Student: The target is an archaeal CRM domain-containing protein, or possibly one domain of it: MTGRTDIFEARKMADKIPKRITNMAKSPDLKVTVRVGKEGLKDSLIEEINDQLKSKEIIKLKLNKGTTKDRDGKKGLVKIVEQETNSKSVFVRGNIAVFWRT

The starting binder is this nanobody: EVQLVESGGGLVQPGGSLRLSCAASGFPFGYLEMSWVRQAPGKGLEWVATISSNSSSTDYVDSVKGRFTISRDNAKKSLYLQMNSLRAEDTAVYYCARGLSFRRKLGYRGQGTLVTVSS

Structure prediction before any mutation:
Amino acid sequence: MTGRTDIFEARKMADKIPKRITNMAKSPDLKVTVRVGKEGLKDSLIEEINDQLKSKEIIKLKLNKGTTKDRDGKKGLVKIVEQETNSKSVFVRGNIAVFWRT
Amino acid sequence: EVQLVESGGGLVQPGGSLRLSCAASGFPFGYLEMSWVRQAPGKGLEWVATISSNSSSTDYVDSVKGRFTISRDNAKKSLYLQMNSLRAEDTAVYYCARGLSFRRKLGYRGQGTLVTVSS
Repeated sequence: MTGRTDIFEARKMADKIPKRITNMAKSPDLKVTVRVGKEGLKDSLIEEINDQLKSKEIIKLKLNKGTTKDRDGKKGLVKIVEQETNSKSVFVRGNIAVFWRT
Repeated sequence: EVQLVESGGGLVQPGGSLRLSCAASGFPFGYLEMSWVRQAPGKGLEWVATISSNSSSTDYVDSVKGRFTISRDNAKKSLYLQMNSLRAEDTAVYYCARGLSFRRKLGYRGQGTLVTVSS
């Protein structure tokens, strides 16, 4: 019950994400094209994500093993990517996050 | 809430040393590259140094190479700048910054700490 009446952001994201995009995000054909390594999130990596999103509507990012140690670190990193690339995280599971920009 | 609080500035003679500190909170400090930037009186922001999240990579503007050392302590969520052999042209307000946020105005810096190098 709480999921449908939960905070504005969760409902807003679900309402604005086309089914086509959700399907693409979960597809095994979508390959990881961006990896965050031990040096963390750098300006050059954000630049690369922006460049990919110019030609690809959707990208898949992987946090390499050891990059984050807790859930708050991962959530914070995902939020920073959204902010810096003007994108939405449409799928986050384990060390995988998928971002979409129209 | 993201906070970056710089400290350790002051008045020092040419040739002297200072160590700046930055306390970070409200974001995943240990997973982001971090930078020091400075603003001399009447000038724009100048990048000074950057350090990767695990400290394996550092870089410096040419004018401070060999004199300044950037470091971090991820357990304490702190960034540091050791400044040696200080010169008058190092006089500036120094800010710590997330490596990404100085371009995006995400509240990436505090009020800064003033370093004055003068006889």

Where do they meet?

Tutor: The site includes the target's Lys38 to Lys42 loop, neighbouring Asp43, loop residues Thr67 and Thr68, and a helical face running from Gly73 to Glu84. Numbering is sequential along each chain, with no antibody scheme. All structures and binding effects here are computed estimates that experiments would have to confirm.

Student: Taking the start as the parent sequence, what does Pro28Arg/Arg104Ala do?

Tutor: It is predicted to bind far worse. In the parent, CDR1's Pro28 rests against target Gly76 and Ile80, and CDR3's Arg104 forms a salt bridge with target Glu84. The variant cannot be placed reliably, and the two edits' effects cannot be separated.

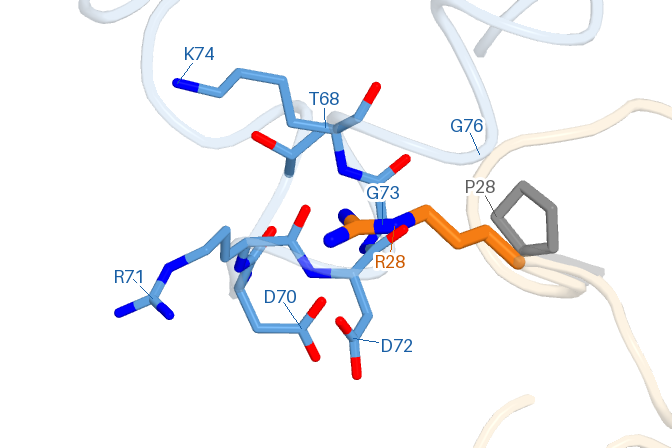
Pro28Arg overlaid on the parent pose near target Gly73 and Gly76, with the old side chain gray, the new one orange and target residues blue. In every panel, a dashed line is a polar contact in that particular model; the text follows the consensus of the predictions, so the two can differ.

Student: What about Gly30Lys in CDR1?

Tutor: This design is expected to be a much weaker binder. Gly30 has no consistent target contact and the variant's placement is uncertain, so contacts don't explain the drop.

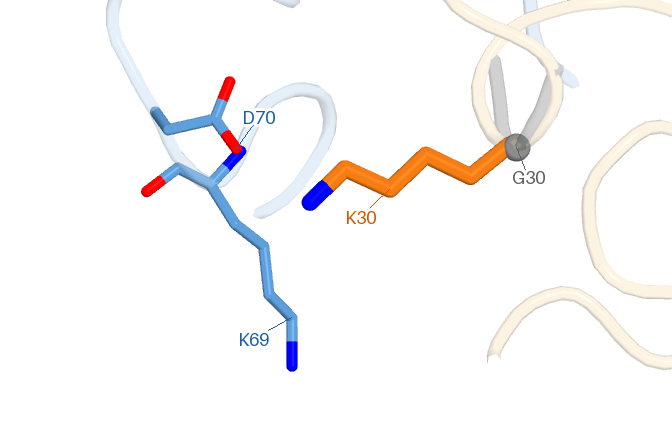
Gly30Lys overlaid on the parent pose near target Lys69 and Asp70.

Student: And Glu33Arg/Ser56Thr?

Tutor: It is predicted to bind far worse, with no dependable binding arrangement. Binder Glu33 hydrogen-bonds to the backbone of target Leu41 and Asp43, and CDR2's Ser56 to target Glu39. Arginine would remove a like-charge pairing with target Asp43, but any such benefit fails to show in this pair.

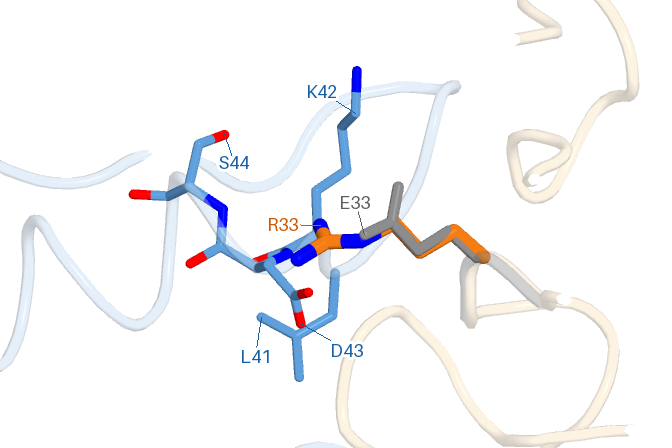
Glu33Arg overlaid on the parent pose near target Leu41, Lys42 and Asp43.

Student: How does Ser53Ala in CDR2 fare?

Tutor: It is expected to be a stronger binder, and becomes the parent sequence. Serine hydrogen-bonds to the backbone of target Lys38, Glu39 and Gly40. Alanine gives up the hydroxyl but keeps the backbone-to-backbone bond with Glu39 and nestles against that residue. A methyl group may fit here without the cost of stripping water from a hydroxyl.

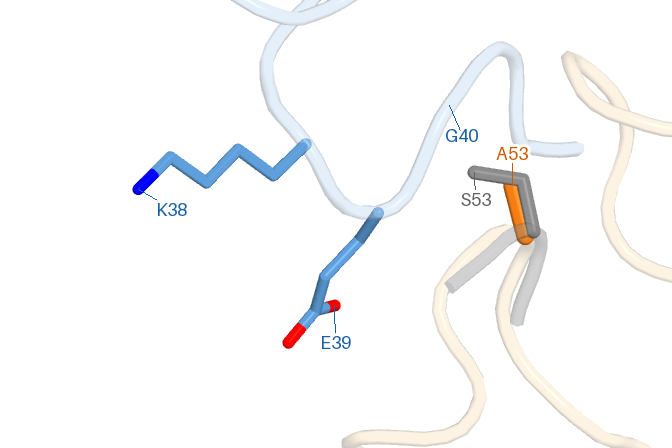
Ser53Ala beside target Lys38, Glu39 and Gly40.

Student: What happens with Asn54Glu/Arg98Met?

Tutor: That pair is predicted to bind far worse. Glu54 gains a backbone bond with target Lys38 but loses asparagine's contact with target Glu39, while Met98 only grazes target Ile80, where arginine rests. New hydrogen bonds form elsewhere, yet binder Glu33 loses its backbone bond with target Leu41, which may matter more.

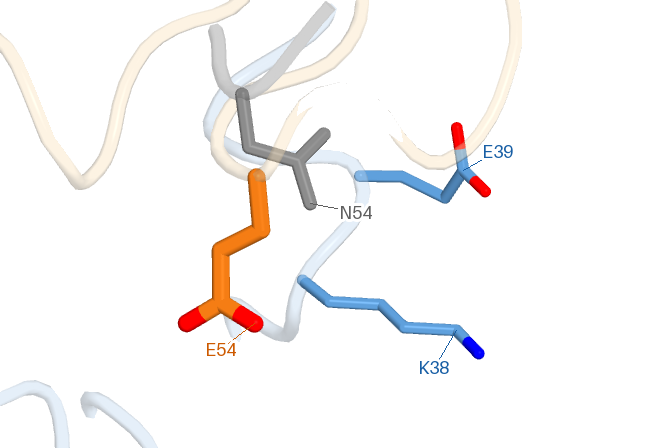
Asn54Glu beside target Lys38 and Glu39.

Student: And Leu32Phe/Ala53Arg?

Tutor: A much weaker binder is expected, with no trustworthy placement. Binder Leu32 lies against hydrophobic target residues Leu41 and Ile80, and binder Ala53 against target Glu39. Both replacements add bulk, so either could crowd the interface.

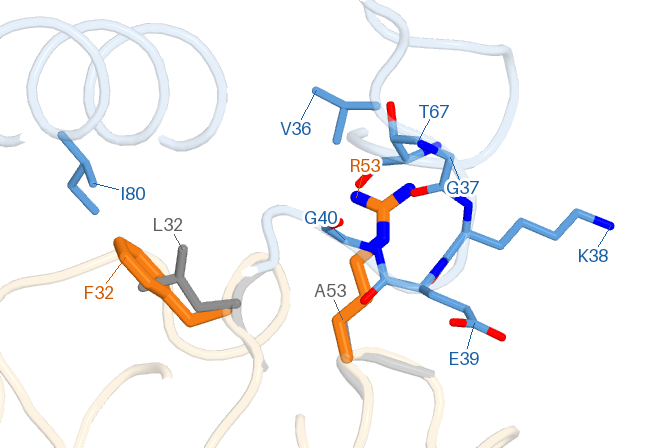
Leu32Phe/Ala53Arg overlaid on the parent pose near target Glu39, Gly40 and Ile80.

Student: What does Ser52Tyr/Arg104Tyr do?

Tutor: It is predicted to bind worse. Tyr52 keeps serine's contact with target Glu39 and reaches target Lys42. Arg104 only brushes target Ile46 and Glu84 in this parent, and Tyr104 makes no lasting contact. Despite gains elsewhere, including a salt bridge, binder Glu33 and Ser56 lose their respective hydrogen bonds with target Leu41 and Glu39.

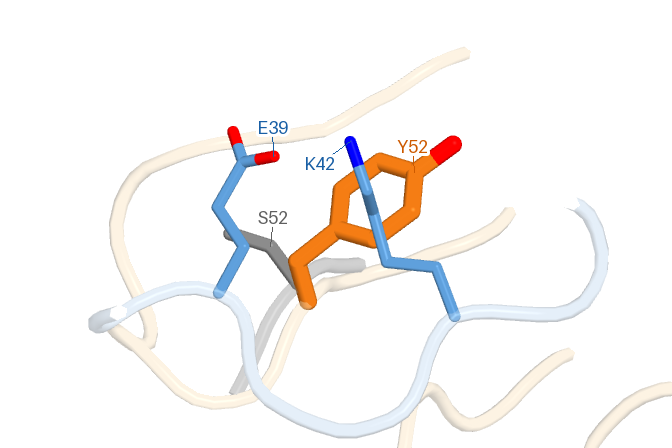
Ser52Tyr beside target Glu39 and Lys42.

Student: How about Tyr31Ser/Ala53Leu?

Tutor: This is expected to be a much weaker binder, and its position is unresolved. Binder Tyr31 covers target Thr67, Thr68, Gly73 and Leu77. Serine may leave that patch bare, while leucine may be too large for alanine's place beside target Glu39.

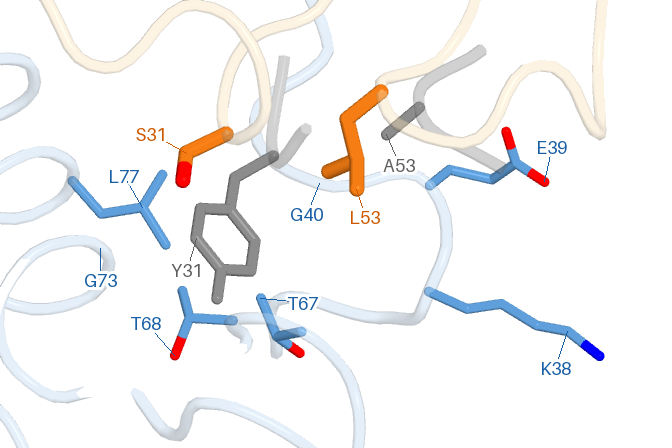
Tyr31Ser/Ala53Leu with target Glu39, Thr68, Gly73 and Leu77.

Student: And Leu100Phe in CDR3?

Tutor: It is predicted to bind about as well, so the parent sequence stays. Leucine touches target Asp43 and bonds to it through the backbone. Phenylalanine spreads onto target Lys42 and Ile46 too, but the backbone bonds from binder positions 100 and 101 to Asp43 disappear, perhaps cancelling the gain.

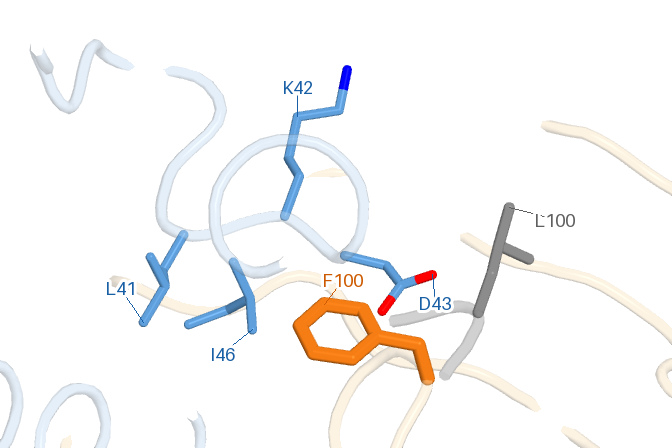
Leu100Phe beside target Lys42, Asp43 and Ile46.

Student: What comes of Tyr31Leu/Leu100Arg?

Tutor: This design is predicted to bind better, and both edits enter the parent sequence. Leu31 loses tyrosine's hydrogen bonds to target Thr68 and Lys69, yet covers the same patch and keeps the backbone bond with target Leu41. Arg100 retains the backbone bond to target Asp43, without leucine's packing. The tyrosine hydroxyl seems dispensable, though neither edit can take sole credit.

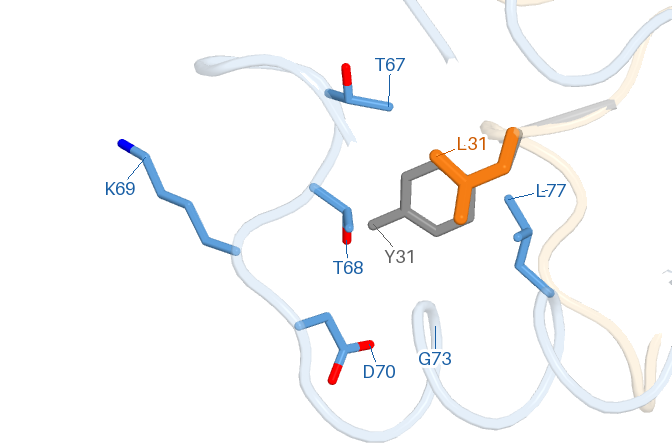
Tyr31Leu beside target Thr67, Thr68, Gly73 and Leu77.

Student: What about Glu33Ile/Ser56Tyr?

Tutor: It is expected to be a far weaker binder, with no reliable fit to inspect. The edits may disturb Glu33's contacts along target Leu41 to Asp43, Ser56's hydrogen bond to target Glu39, or both.

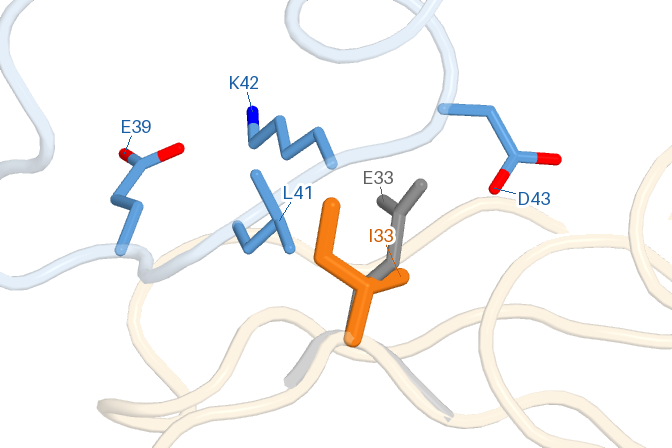
Glu33Ile overlaid on the parent pose near target Glu39, Leu41 and Asp43.

Student: And Ala53Arg alone?

Tutor: It is predicted to bind far worse. Arginine reaches the backbone of target Lys38 and Thr67 but loses alanine's backbone-to-backbone bond with target Glu39. Binder Glu33 also loses its bond with target Leu41. The long side chain seems to disrupt backbone pairing, even though its charge complements Glu39.

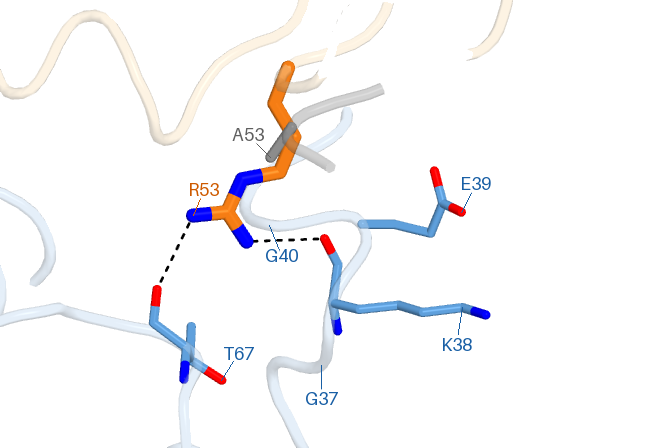
Ala53Arg beside target Lys38, Glu39 and Thr67.

Student: How does Pro28Asp/Ala53Gln fare?

Tutor: A much weaker binder is expected. Asp28 only skims the target helix where proline sits against Gly73, Gly76 and Ile80. Gln53 bonds to target Glu39's backbone but lacks alanine's backbone pairing. The binder shifts, its Arg98 gaining a salt bridge with target Glu84 while its Leu31 loses the bond with target Leu41.

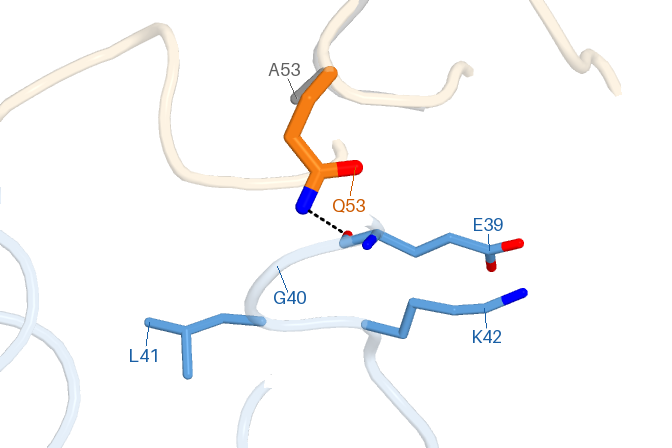
Ala53Gln near target Glu39 to Lys42, with the parent overlaid on the new pose.

Student: What does Ala53Leu/Leu106Gln do?

Tutor: It is predicted to bind far worse and has no clear placement. CDR3's Leu106 has only a glancing contact with target Gln83, whereas Ala53 sits against target Glu39. Crowding at 53 would fit the other large replacements, though this pair doesn't isolate it.

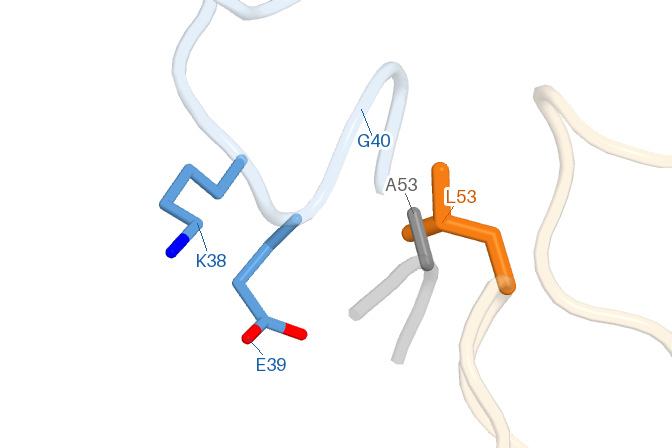
Ala53Leu beside target Lys38, Glu39 and Gly40.

Student: And Asn54Asp/Leu106Gln?

Tutor: This is expected to be a stronger binder, and becomes the parent sequence. Asp54 keeps asparagine's contacts with target Lys38 and Glu39 and adds a backbone bond with Lys38, whose charge may also suit it. Gln106 trades a faint touch on target Gln83 for contact and a backbone hydrogen bond with target Glu84. Either edit could supply the gain, and glutamine's presence here points to Leu53 as the previous design's problem.

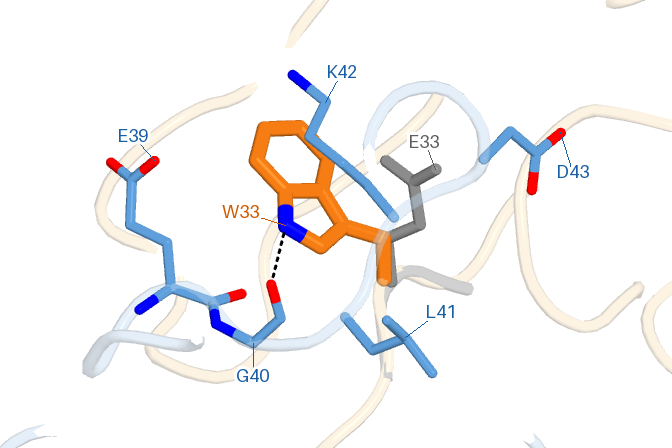
Asn54Asp beside target Lys38 and Glu39.

Student: How does Glu33Trp compare with the parent sequence from before that pair?

Tutor: It is predicted to bind about equally well and is not carried forward. Tryptophan keeps the backbone bond with target Leu41 and lies along target Glu39 to Lys42. It exchanges glutamate's bond to target Asp43's backbone for bonds to those of Glu39 and Gly40, while binder Ala53 loses its packing against Glu39. These changes may balance out.

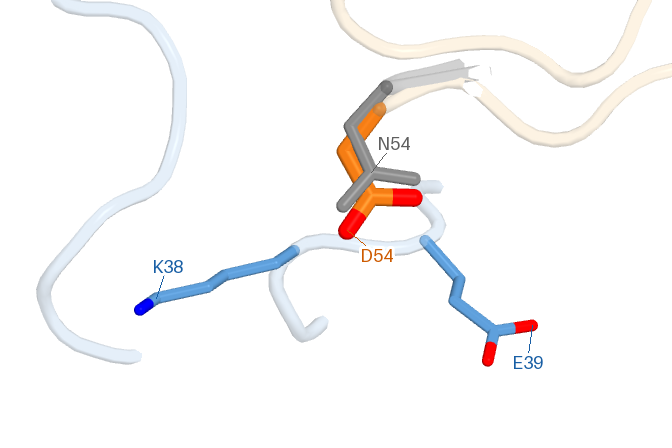
Asn54Asp with target Lys38 and Glu39.

Student: Returning to the parent sequence with Asp54 and Gln106, what about Gly30Glu/Gln106Ser?

Tutor: It is expected to be a comparable binder, so the parent stays. Ser106 keeps the backbone bond to target Glu84, adds another hydrogen bond to it and touches target Gln83. Glu30 brings a like charge near target Asp70, where glycine has no contact, possibly offsetting that gain.

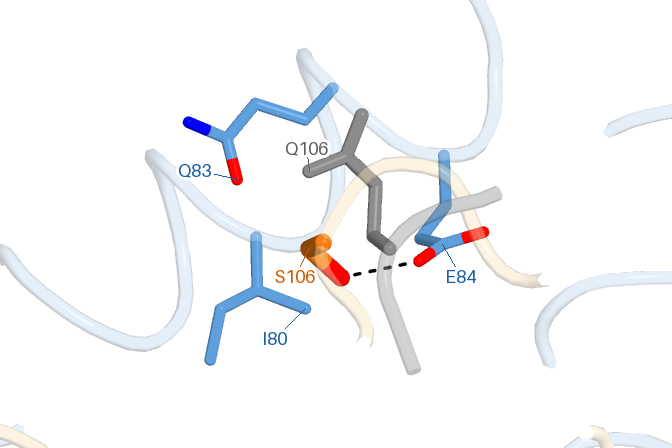
Gln106Ser beside target Ile80, Gln83 and Glu84.

Student: And Glu33Ile alone?

Tutor: It is predicted to bind far worse, with no settled arrangement. Glutamate and tryptophan both support the backbone bond with target Leu41 and offer side-chain hydrogen bonds. Isoleucine's side chain offers none, and its branching near the backbone may hinder that pairing.

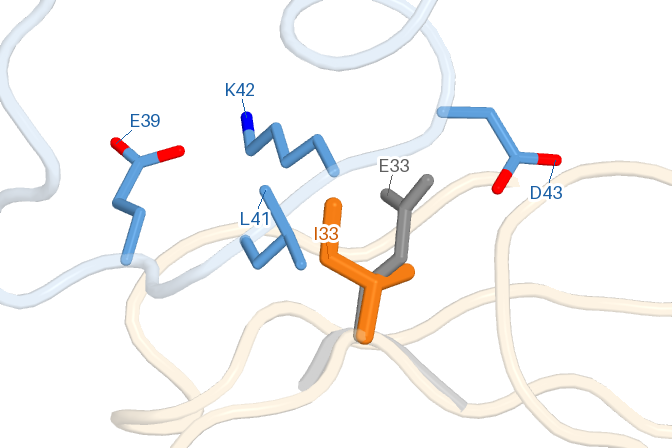
Glu33Ile overlaid on the parent pose near target Leu41, Lys42 and Asp43.

Student: Which design comes out best overall?

Tutor: The one carrying Tyr31Leu/Ser53Ala/Asn54Asp/Leu100Arg/Leu106Gln: EVQLVESGGGLVQPGGSLRLSCAASGFPFGLLEMSWVRQAPGKGLEWVATISADSSSTDYVDSVKGRFTISRDNAKKSLYLQMNSLRAEDTAVYYCARGRSFRRKQGYRGQGTLVTVSS

It is predicted to bind far better than the start, with moderate confidence in the modelled interface.

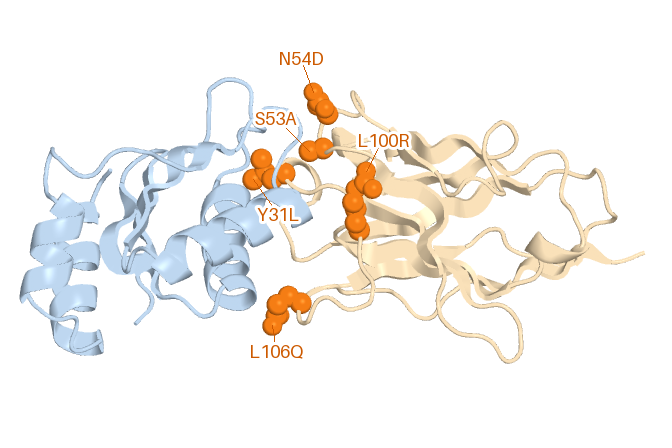
The final complex, with the target pale blue, the binder pale orange and side chains that differ from the start as orange spheres.

Student: So what does this target want from a binder?

Tutor: The predictions favor backbone pairing with the target loop: binder positions 31 and 33 with Leu41, 53 with Glu39, and 54 with Lys38. Binder positions 100 and 101 add backbone bonds to target Asp43, and 106 to target Glu84.

For side chains, they favor proline at 28 and leucines at 31 and 32 against the target helix, glutamate or tryptophan at 33, and a small alanine at 53. Aspartate at 54, arginine at 100 and polar glutamine or serine at 106 also fit, though, like Leu31, only on the evidence of paired edits. They argue against bulk at 53, isoleucine at 33, lysine at 30, and new contacts that cost a backbone bond with target Leu41.